# A nanobody against a putative lipoprotein from Bacillales

Our target is a putative lipoprotein from Bacillales, possibly just one domain of it: MRFASICFLFLLLAGCSKELDYTEVELNSAGKDVQEFIHKVRKDNGYYLFMDGEDTYYLFLNGSIAESGETAIHFPDLQIEAQQDVLKLSVRESRVAGDSTEIGPKSAVLYRIQKDRSYDTLLLEVNGEETSFDGIGM

Our starting binder is a nanobody of 118 residues: QVQLVESGGGLVQPGGSLRLSCAASGFTFSDSPMNWYRQVPGQGLEWVTSIFRKGLAIYADSVKGRFTVSRDNPKSTVSLQMNSLKPEDTGVYYCMAFGPDNNLPSHWGQGTQVTVSS

Modelled complex:
């Protein structure tokens, strides 16, 4: 088990830096505070942010609440861009079945976002239009 | 620029009621979720309730059924009606919002003291 030792030495020589990264995660993999927040908001469709410490955001996109005879809202794509002190979250959503870029239901999606640094501005776009989070927790 | 000013705190006996208010300025109030937090003596900061920009509200389990949050978008105010108060509700209550257009950074009022004691 010497691989970890080599990684530590390499990091010291190359300098350590955080990476801006995001991944889709299951709710049960998140901490208890995140799970409790999501349980409270999941009864309503919307865009929700949870700030988990200094370095991590959770983005919860809920479209799973549909009235009788309507399709749920799906979230086939998320893109994250950093420009100077602005972090932009670009969400694509679709109500109509037939979004060919994604097969299967993604009507409730949780992303974990690891920040590389602090940002002054967090911008949410949905289908190219700026909007606000419906709820924010921490 | 962004300002949040809480009011309505005070001393009340158990079982009593208080109504807190938060006056907001410096951002588009109707676009922002609004939040109430409290600092309970000897404990950390505790989330109490949030009201979504479209008027839906969520509550911490400890206050659900006793507290009601509401917003008045024309007046840029959020209110917290607190009924059936308990000694455990004692603390400093803060209104919180995220900044204009970007929902960052968070902005806090100065707080208002609520004391529930016989």
């Amino acid at each position: 088990m010497r691989f970890a030792s080599i990684c530590f030495l390499f990091l010291l020589l190359a300098g350590c830096s955080k990476e801006l990264d995001y991944t889709e995660v299951e709710l049960n993999s998140a901490g208890k505070d995140v799970q409790e927040f999501i349980h409270k908001v999941r009864k309503d469709n919307g865009y929700y942010l949870f700030m988990d410490g200094e370095d991590t955001y959770y983005l919860f996109l809920n479209g799973s609440i549909a009235e009788s005879g309507e399709t749920a809202i799906h979230f086939p794509d998320l893109q994250i861009e950093a420009q100077q002190d602005v972090l932009k979250l670009s969400v694509r959503e679709s109500r109509v079945a037939g979004d060919s870029t994604e097969i299967g239901p993604k009507s409730a999606v949780l992303y974990r976002i690891q920040k590389d640094r602090s940002y002054d501005t967090l911008l949410l776009e949905v289908n190219g239009e700026e909007t606000s989070f419906d709820g924010i927790g921490m | 620029q962004v300002q949040l000013v809480e009011s309505g705190g005070g001393l009340v006996q158990p079982g009593g009621s208080l109504r807190l208010s938060c006056a907001a300025s410096g951002f588009t109030f109707s676009d922002s979720p609004m939040n109430w937090y409290r600092q309970v003596p000897g404990q950390g900061l505790e989330w109490v309730t949030s009201i979504f920009r479209k008027g839906l509200a969520i509550y911490a389990d400890s206050v659900k059924g006793r507290f009601t949050v509401s917003r008045d978008n024309p007046k840029s105010t959020v209110s917290l009606q607190m009924n059936s108060l308990k000694p455990e509700d004692t603390g400093v209550y803060y209104c919180m919002a995220f900044g204009p257009d970007n929902n960052l950074p968070s902005h806090w009022g100065q707080g208002t003291q609520v004391t529930v004691s016989s």

We number each chain sequentially, without an antibody numbering scheme. All the structures and binding outcomes we will discuss are computed, and none has been measured.

Let's look at the site. On one side, the target's K40 and V41 lie in a helix, with D44 in the loop beyond. The binder meets them with CDR2 and nearby framework residues. CDR1 and CDR2 also reach the target's D134 and G135, while CDR3 covers a hydrophobic patch made of the target's M51, L122, I136 and M138.

## CDR2 and the target's helix

Trial 1 is I58S/N103S. The binder's I58 rests against the target's K40, while N103, in CDR3, has no lasting partner. The predicted effect on binding is strongly detrimental, and the variant has no reliable placement on the target. Serine may be too small and polar to cover the lysine's hydrocarbon stem, but we cannot separate the two mutations.

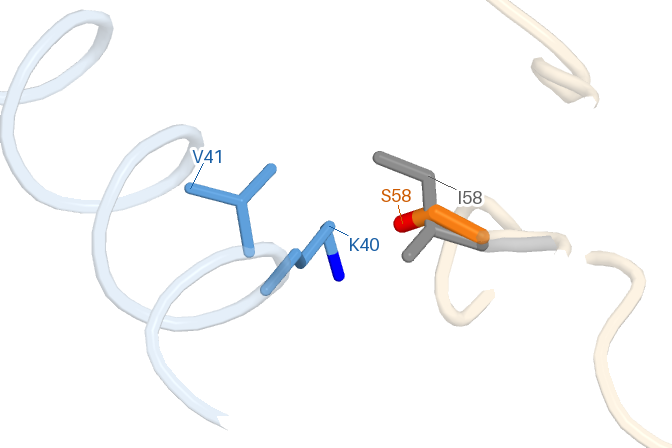
I58S overlaid on the earlier pose near target K40 and V41, with the old side chain gray, the new one orange and target residues blue. Here and below, any dashes link polar atoms that lie close in one sampled model; the text follows the consensus of the predictions, so the two can differ.

Trial 2 is F52Y/F98I. The binder's F52 sits among the target's V41, Y48, D134 and G135, and F98 lies on the target's M51 and I136. Carrying both mutations, the nanobody is predicted to be a far weaker binder than the best design so far. Its position becomes uncertain. Perhaps the added hydroxyl crowds position 52, or isoleucine cannot replace the broad ring at 98.

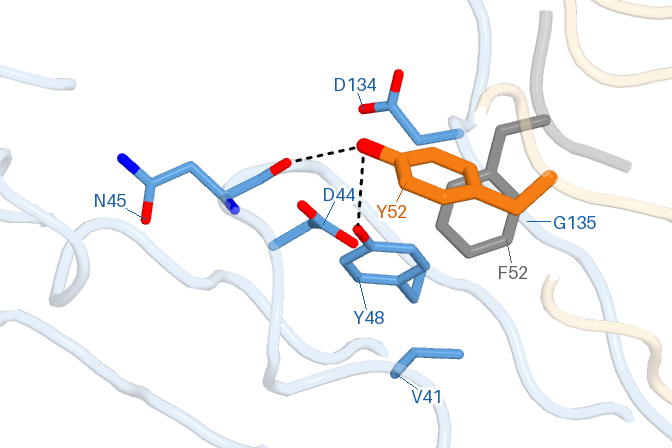
F52Y among target V41, Y48, D134 and G135.

In trial 3 we evaluate L56F/D101G. The binder's L56 touches the target's D44, and D101 just grazes the target's L123. The result is predicted to bind about as tightly as the best design so far, so we leave it behind. F56 contacts the target's K43 and D44, and G101 brushes its residues 119 to 121. The binder's F98 also reaches target M138, and N103 hydrogen bonds to target K115. Added contacts, then, need not improve a prediction.

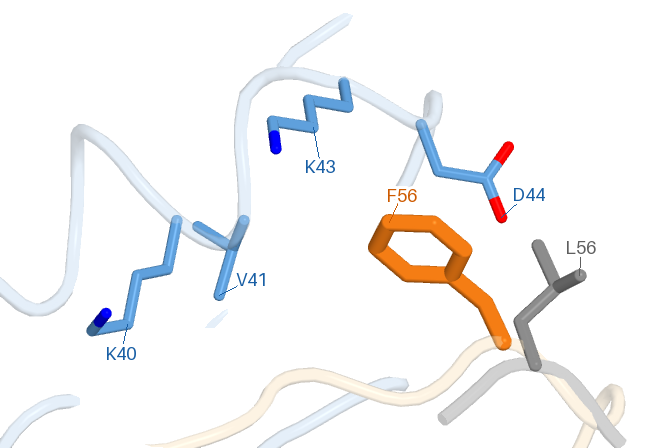
L56F beside target K40, V41, K43 and D44.

## The hydrophobic patch and the D134 loop

Trial 4 makes the change S50T/L104F. The binder's S50 lightly touches the target's I136, and L104 nestles against the target's M51 and L122. The predicted outcome is a steep decline, with no dependable complex to inspect. Both mutations add bulk, which this patch may be unable to accommodate.

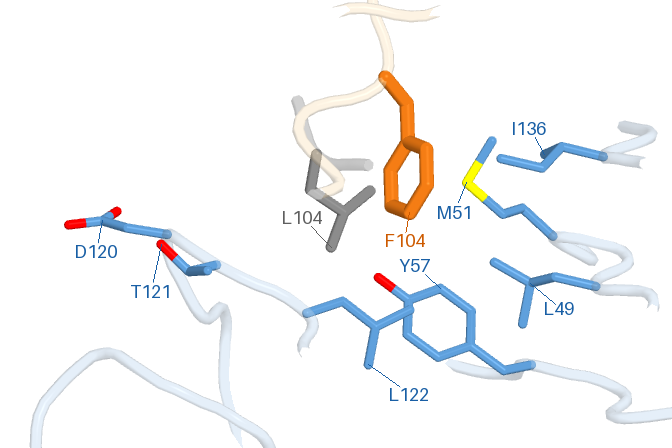
L104F near target M51, Y57, L122 and I136.

Trial 5 is R53S/F98V. The binder's R53 forms a salt bridge with the target's D134, hydrogen bonds to its T131 and leans on its S132. F98 covers target M51 and I136. The binder ends up with much worse predicted binding and no settled orientation. Serine has no charge to offer the aspartate, and valine has less surface than phenylalanine. Either loss could account for this.

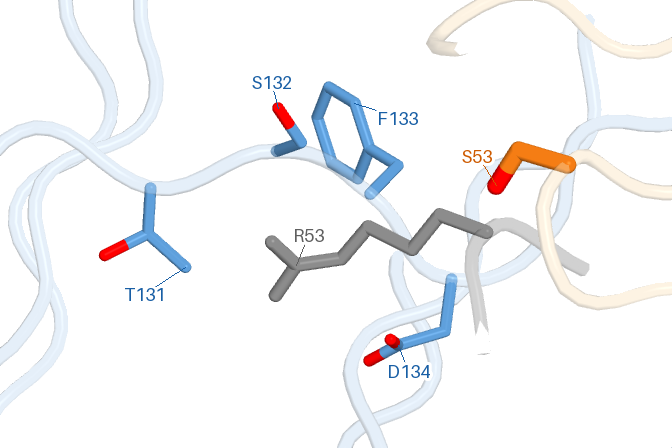
R53S beside target T131, S132, F133 and D134.

Trial 6, S50P/F98Q, alters two binder residues that meet the target's I136: S50 only faintly, and F98 together with target M51. This variant is predicted to bind far worse, and its arrangement is unresolved. Proline may distort the binder's strand, while glutamine would bring a polar amide to a greasy surface.

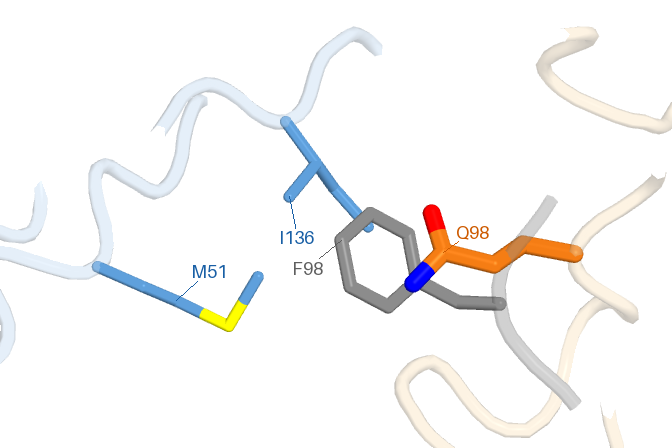
F98Q next to target M51 and I136.

Trial 7 pairs S50V/R53N, replacing the serine near target I136 and the arginine that engages target residues 131, 132 and 134. The computed effect on binding is very unfavorable, and no trustworthy pose emerges. Asparagine can hydrogen bond, but it lacks arginine's reach and charge. The branched valine could also contribute.

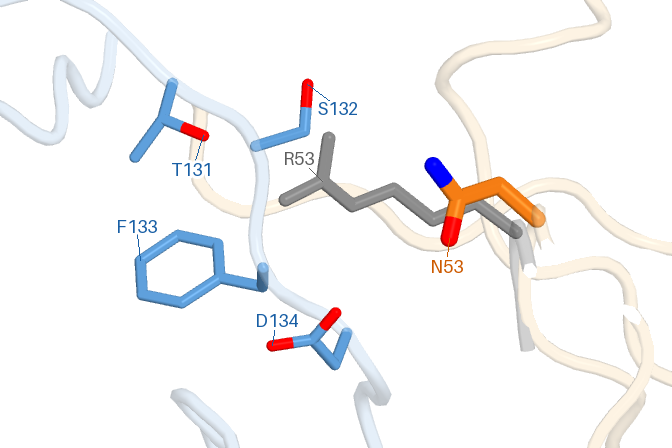
R53N overlaid on the earlier pose, with target T131 through D134.

## The margins of the site

Trial 8 is I58E/N103Y. Again, the binder's I58 lies along the target's K40, and N103 has no regular contact. With this pair, the nanobody is expected to be a much weaker binder, and we get no clear docking. You might expect glutamate to suit a lysine, but position 58 may need a nonpolar shape more than a charge. The large tyrosine is another possible cause.

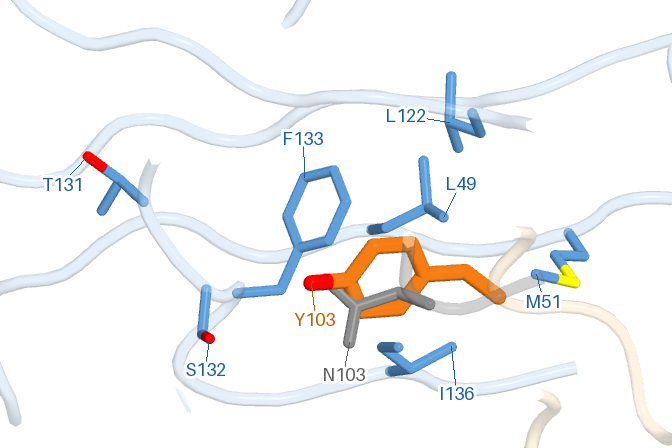
N103Y with target M51, L122, F133 and I136.

Trial 9 evaluates N35E/L56E. The binder's N35 skims the target's I136, and L56 meets the target's D44. The resulting binder is predicted to be far looser than the best design so far, with an uncertain placement. One new carboxylate would lie near a hydrophobic residue and the other near an aspartate, and both settings are plausibly unfavorable.

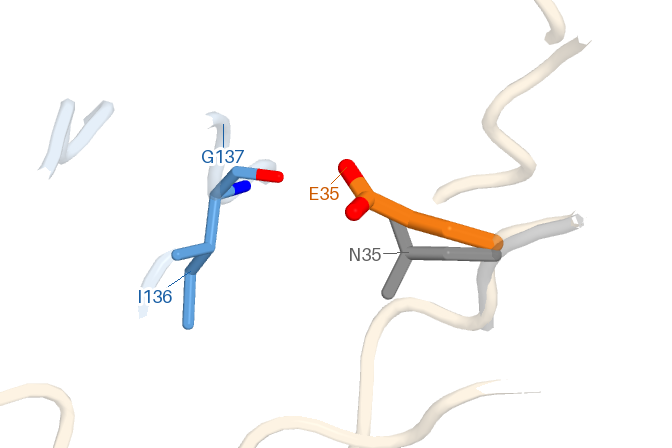
N35E overlaid on the earlier pose, near target I136 and G137.

In trial 10 the change is R53H/L104R. The binder's R53 pairs with target D134, and L104 contacts target M51 and L122. The predicted outcome is a large decline, without a credible pose. Histidine is shorter than arginine and mostly neutral, so it probably cannot keep the salt bridge. Arginine at 104, meanwhile, would put a charge on the hydrophobic patch.

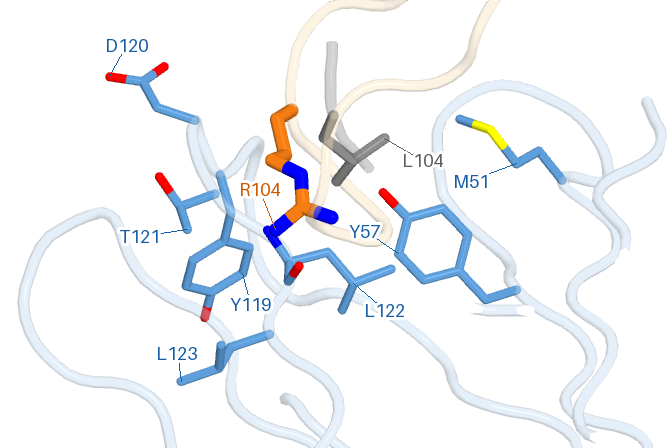
L104R overlaid on the earlier pose, near target M51, Y57 and L122.

Trial 11 is P33L/Y59F. The binder's P33 fits against the target's D134 and G135, and Y59 makes a backbone hydrogen bond to the target's K40. The binder ends up much worse in the prediction, and its position is poorly defined. Phenylalanine should still allow a backbone bond, so we might suspect the loss of the compact proline, though this trial does not isolate it.

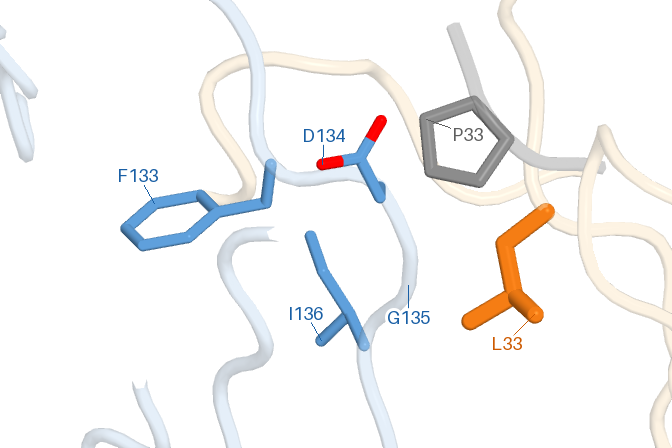
P33L beside target F133, D134, G135 and I136.

## CDR2 and CDR3 across the site

Trial 12, I58R/L104F, changes the binder's isoleucine on target K40 and its leucine on target M51 and L122. The variant is predicted to bind far worse, and no convincing complex forms. Arginine could repel the lysine. L104F also appears in trial 4, but with a partner mutation both times, so its own cost stays unknown.

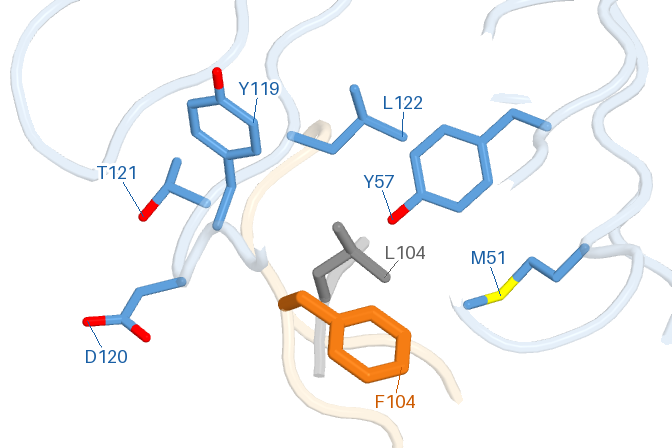
L104F overlaid on the earlier pose, near target M51, T121 and L122.

Trial 13 is I58F/N103S, at the binder's contact with target K40 and at the asparagine without a stable partner. The predicted effect is severely detrimental, again with no reliable pose. Phenylalanine is hydrophobic, so isoleucine's particular shape may matter. However, trial 1 also contains N103S, which could explain both results.

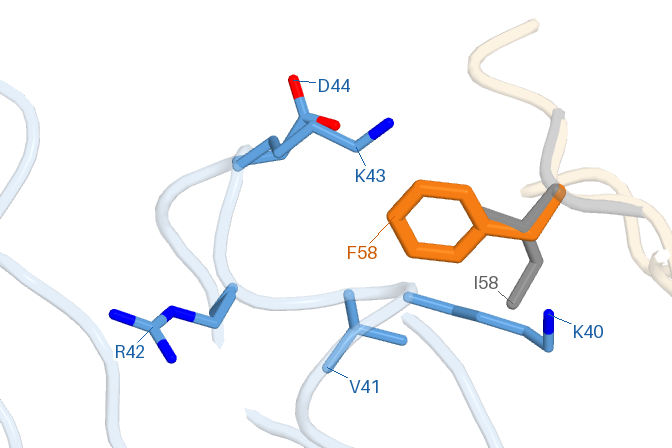
I58F overlaid on the earlier pose, alongside target K40 through D44.

Trial 14 is F52L/L56P. The binder's F52 touches the target's V41, Y48, D134 and G135, and L56 touches its D44. Carrying these, the nanobody is predicted to be a stronger binder, and it becomes the best design so far. L52 keeps only the contacts with Y48 and D134, and P56 still meets D44. The binder's R53 gains a backbone-to-backbone hydrogen bond with target D134. The smaller leucine may let CDR2 settle closer, or proline may steady the loop, but the credit belongs to the pair.

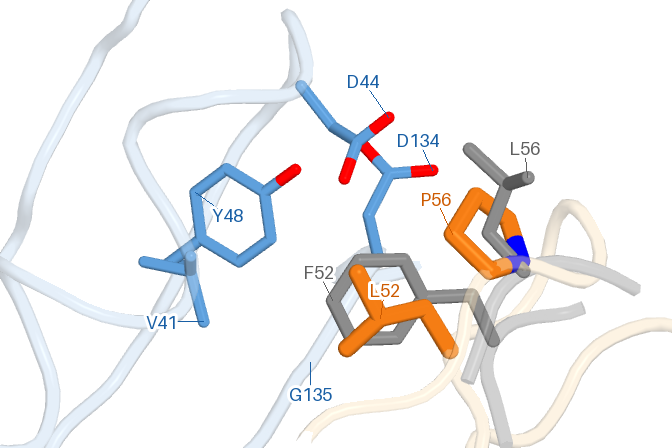
F52L/L56P with target V41, D44, Y48, D134 and G135.

Trial 15 evaluates Y59E/D101Q on that design. The binder's Y59 hydrogen bonds through its backbone to target K40, and D101 now grazes target L122. The resulting binder is predicted to be far tighter, and we carry both mutations forward. E59 keeps the backbone bond and Q101 the same faint touch, so these contacts do not explain the gain. Possibly it helps to add negative charge near the target's K40, or to remove it near the target's D120.

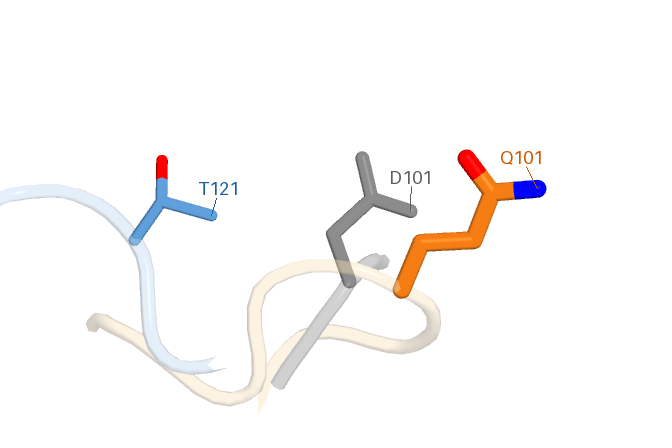
D101Q near target T121.

Trial 16 makes the change D31Q/R53N. The binder's D31 brushes the target's S132 and F133. R53 rests on target S132 and holds target D134 through both a salt bridge and a backbone bond. The predicted outcome is a sharp decline from the best design so far, with no dependable pose. Every replacement of R53 we have seen removes its charge and fares badly, which suggests the salt bridge matters, although each comes with another mutation.

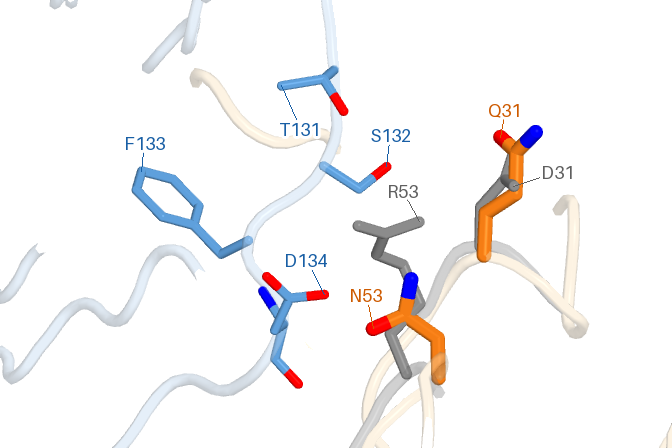
D31Q/R53N overlaid on the earlier pose, with target T131 through D134.

Trial 17 is I58R/F98M. The binder's I58 now contacts the target's F37 and K40, and F98 spans its M51, I136 and M138. The binder ends up with far worse predicted binding and an undetermined orientation. Arginine would bring like charges together, and flexible methionine may be a poor substitute for a flat ring.

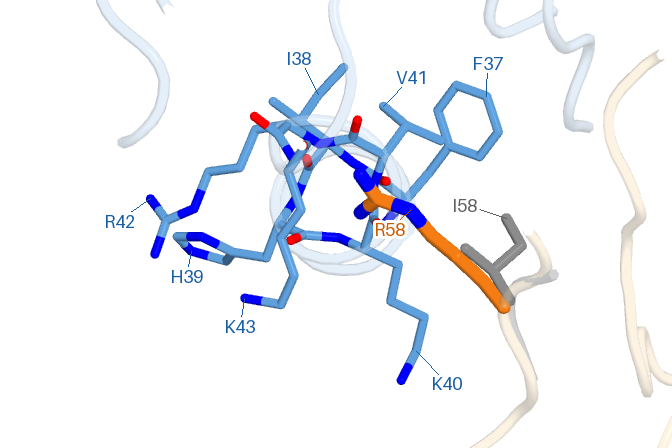
I58R overlaid on the earlier pose, along target F37 through K43.

## The whole interface

The best design overall comes from trial 15 and carries F52L/L56P/Y59E/D101Q. It is predicted to bind far better than the starting nanobody, with a confidently modelled interface.

Here is its sequence: QVQLVESGGGLVQPGGSLRLSCAASGFTFSDSPMNWYRQVPGQGLEWVTSILRKGPAIEADSVKGRFTVSRDNPKSTVSLQMNSLKPEDTGVYYCMAFGPQNNLPSHWGQGTQVTVSS

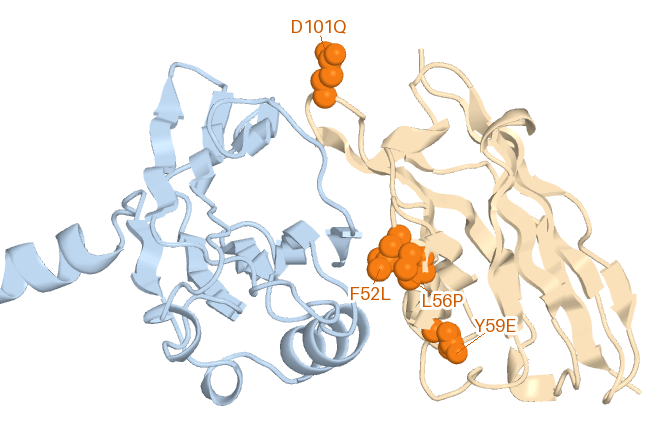
The final complex, with the target pale blue, the binder pale orange and side chains that differ from the start as orange spheres.

So what does this target want? Because the mutations come in pairs, our conclusions about single positions are inferences.

On the target's M51, L122, I136 and M138, the predictions favor hydrophobic cover: an aromatic ring at binder position 98 and leucine at 104, supported by M96 and W108. At the target's D134, they favor a long, positive arginine at 53, flanked by a compact proline at 33 and leucine at 52. Around the target's K40, they favor isoleucine at 58, with the binder's W47 providing packing, D61 a salt bridge and position 59 a backbone hydrogen bond. Proline at 56 is favored together with L52, and glutamate at 59 together with Q101.

The predictions argue against shrinking F98, neutralizing R53, replacing I58 or enlarging S50. They also discourage placing a charge on the hydrophobic patch, or a like charge beside the target's K40 or D44.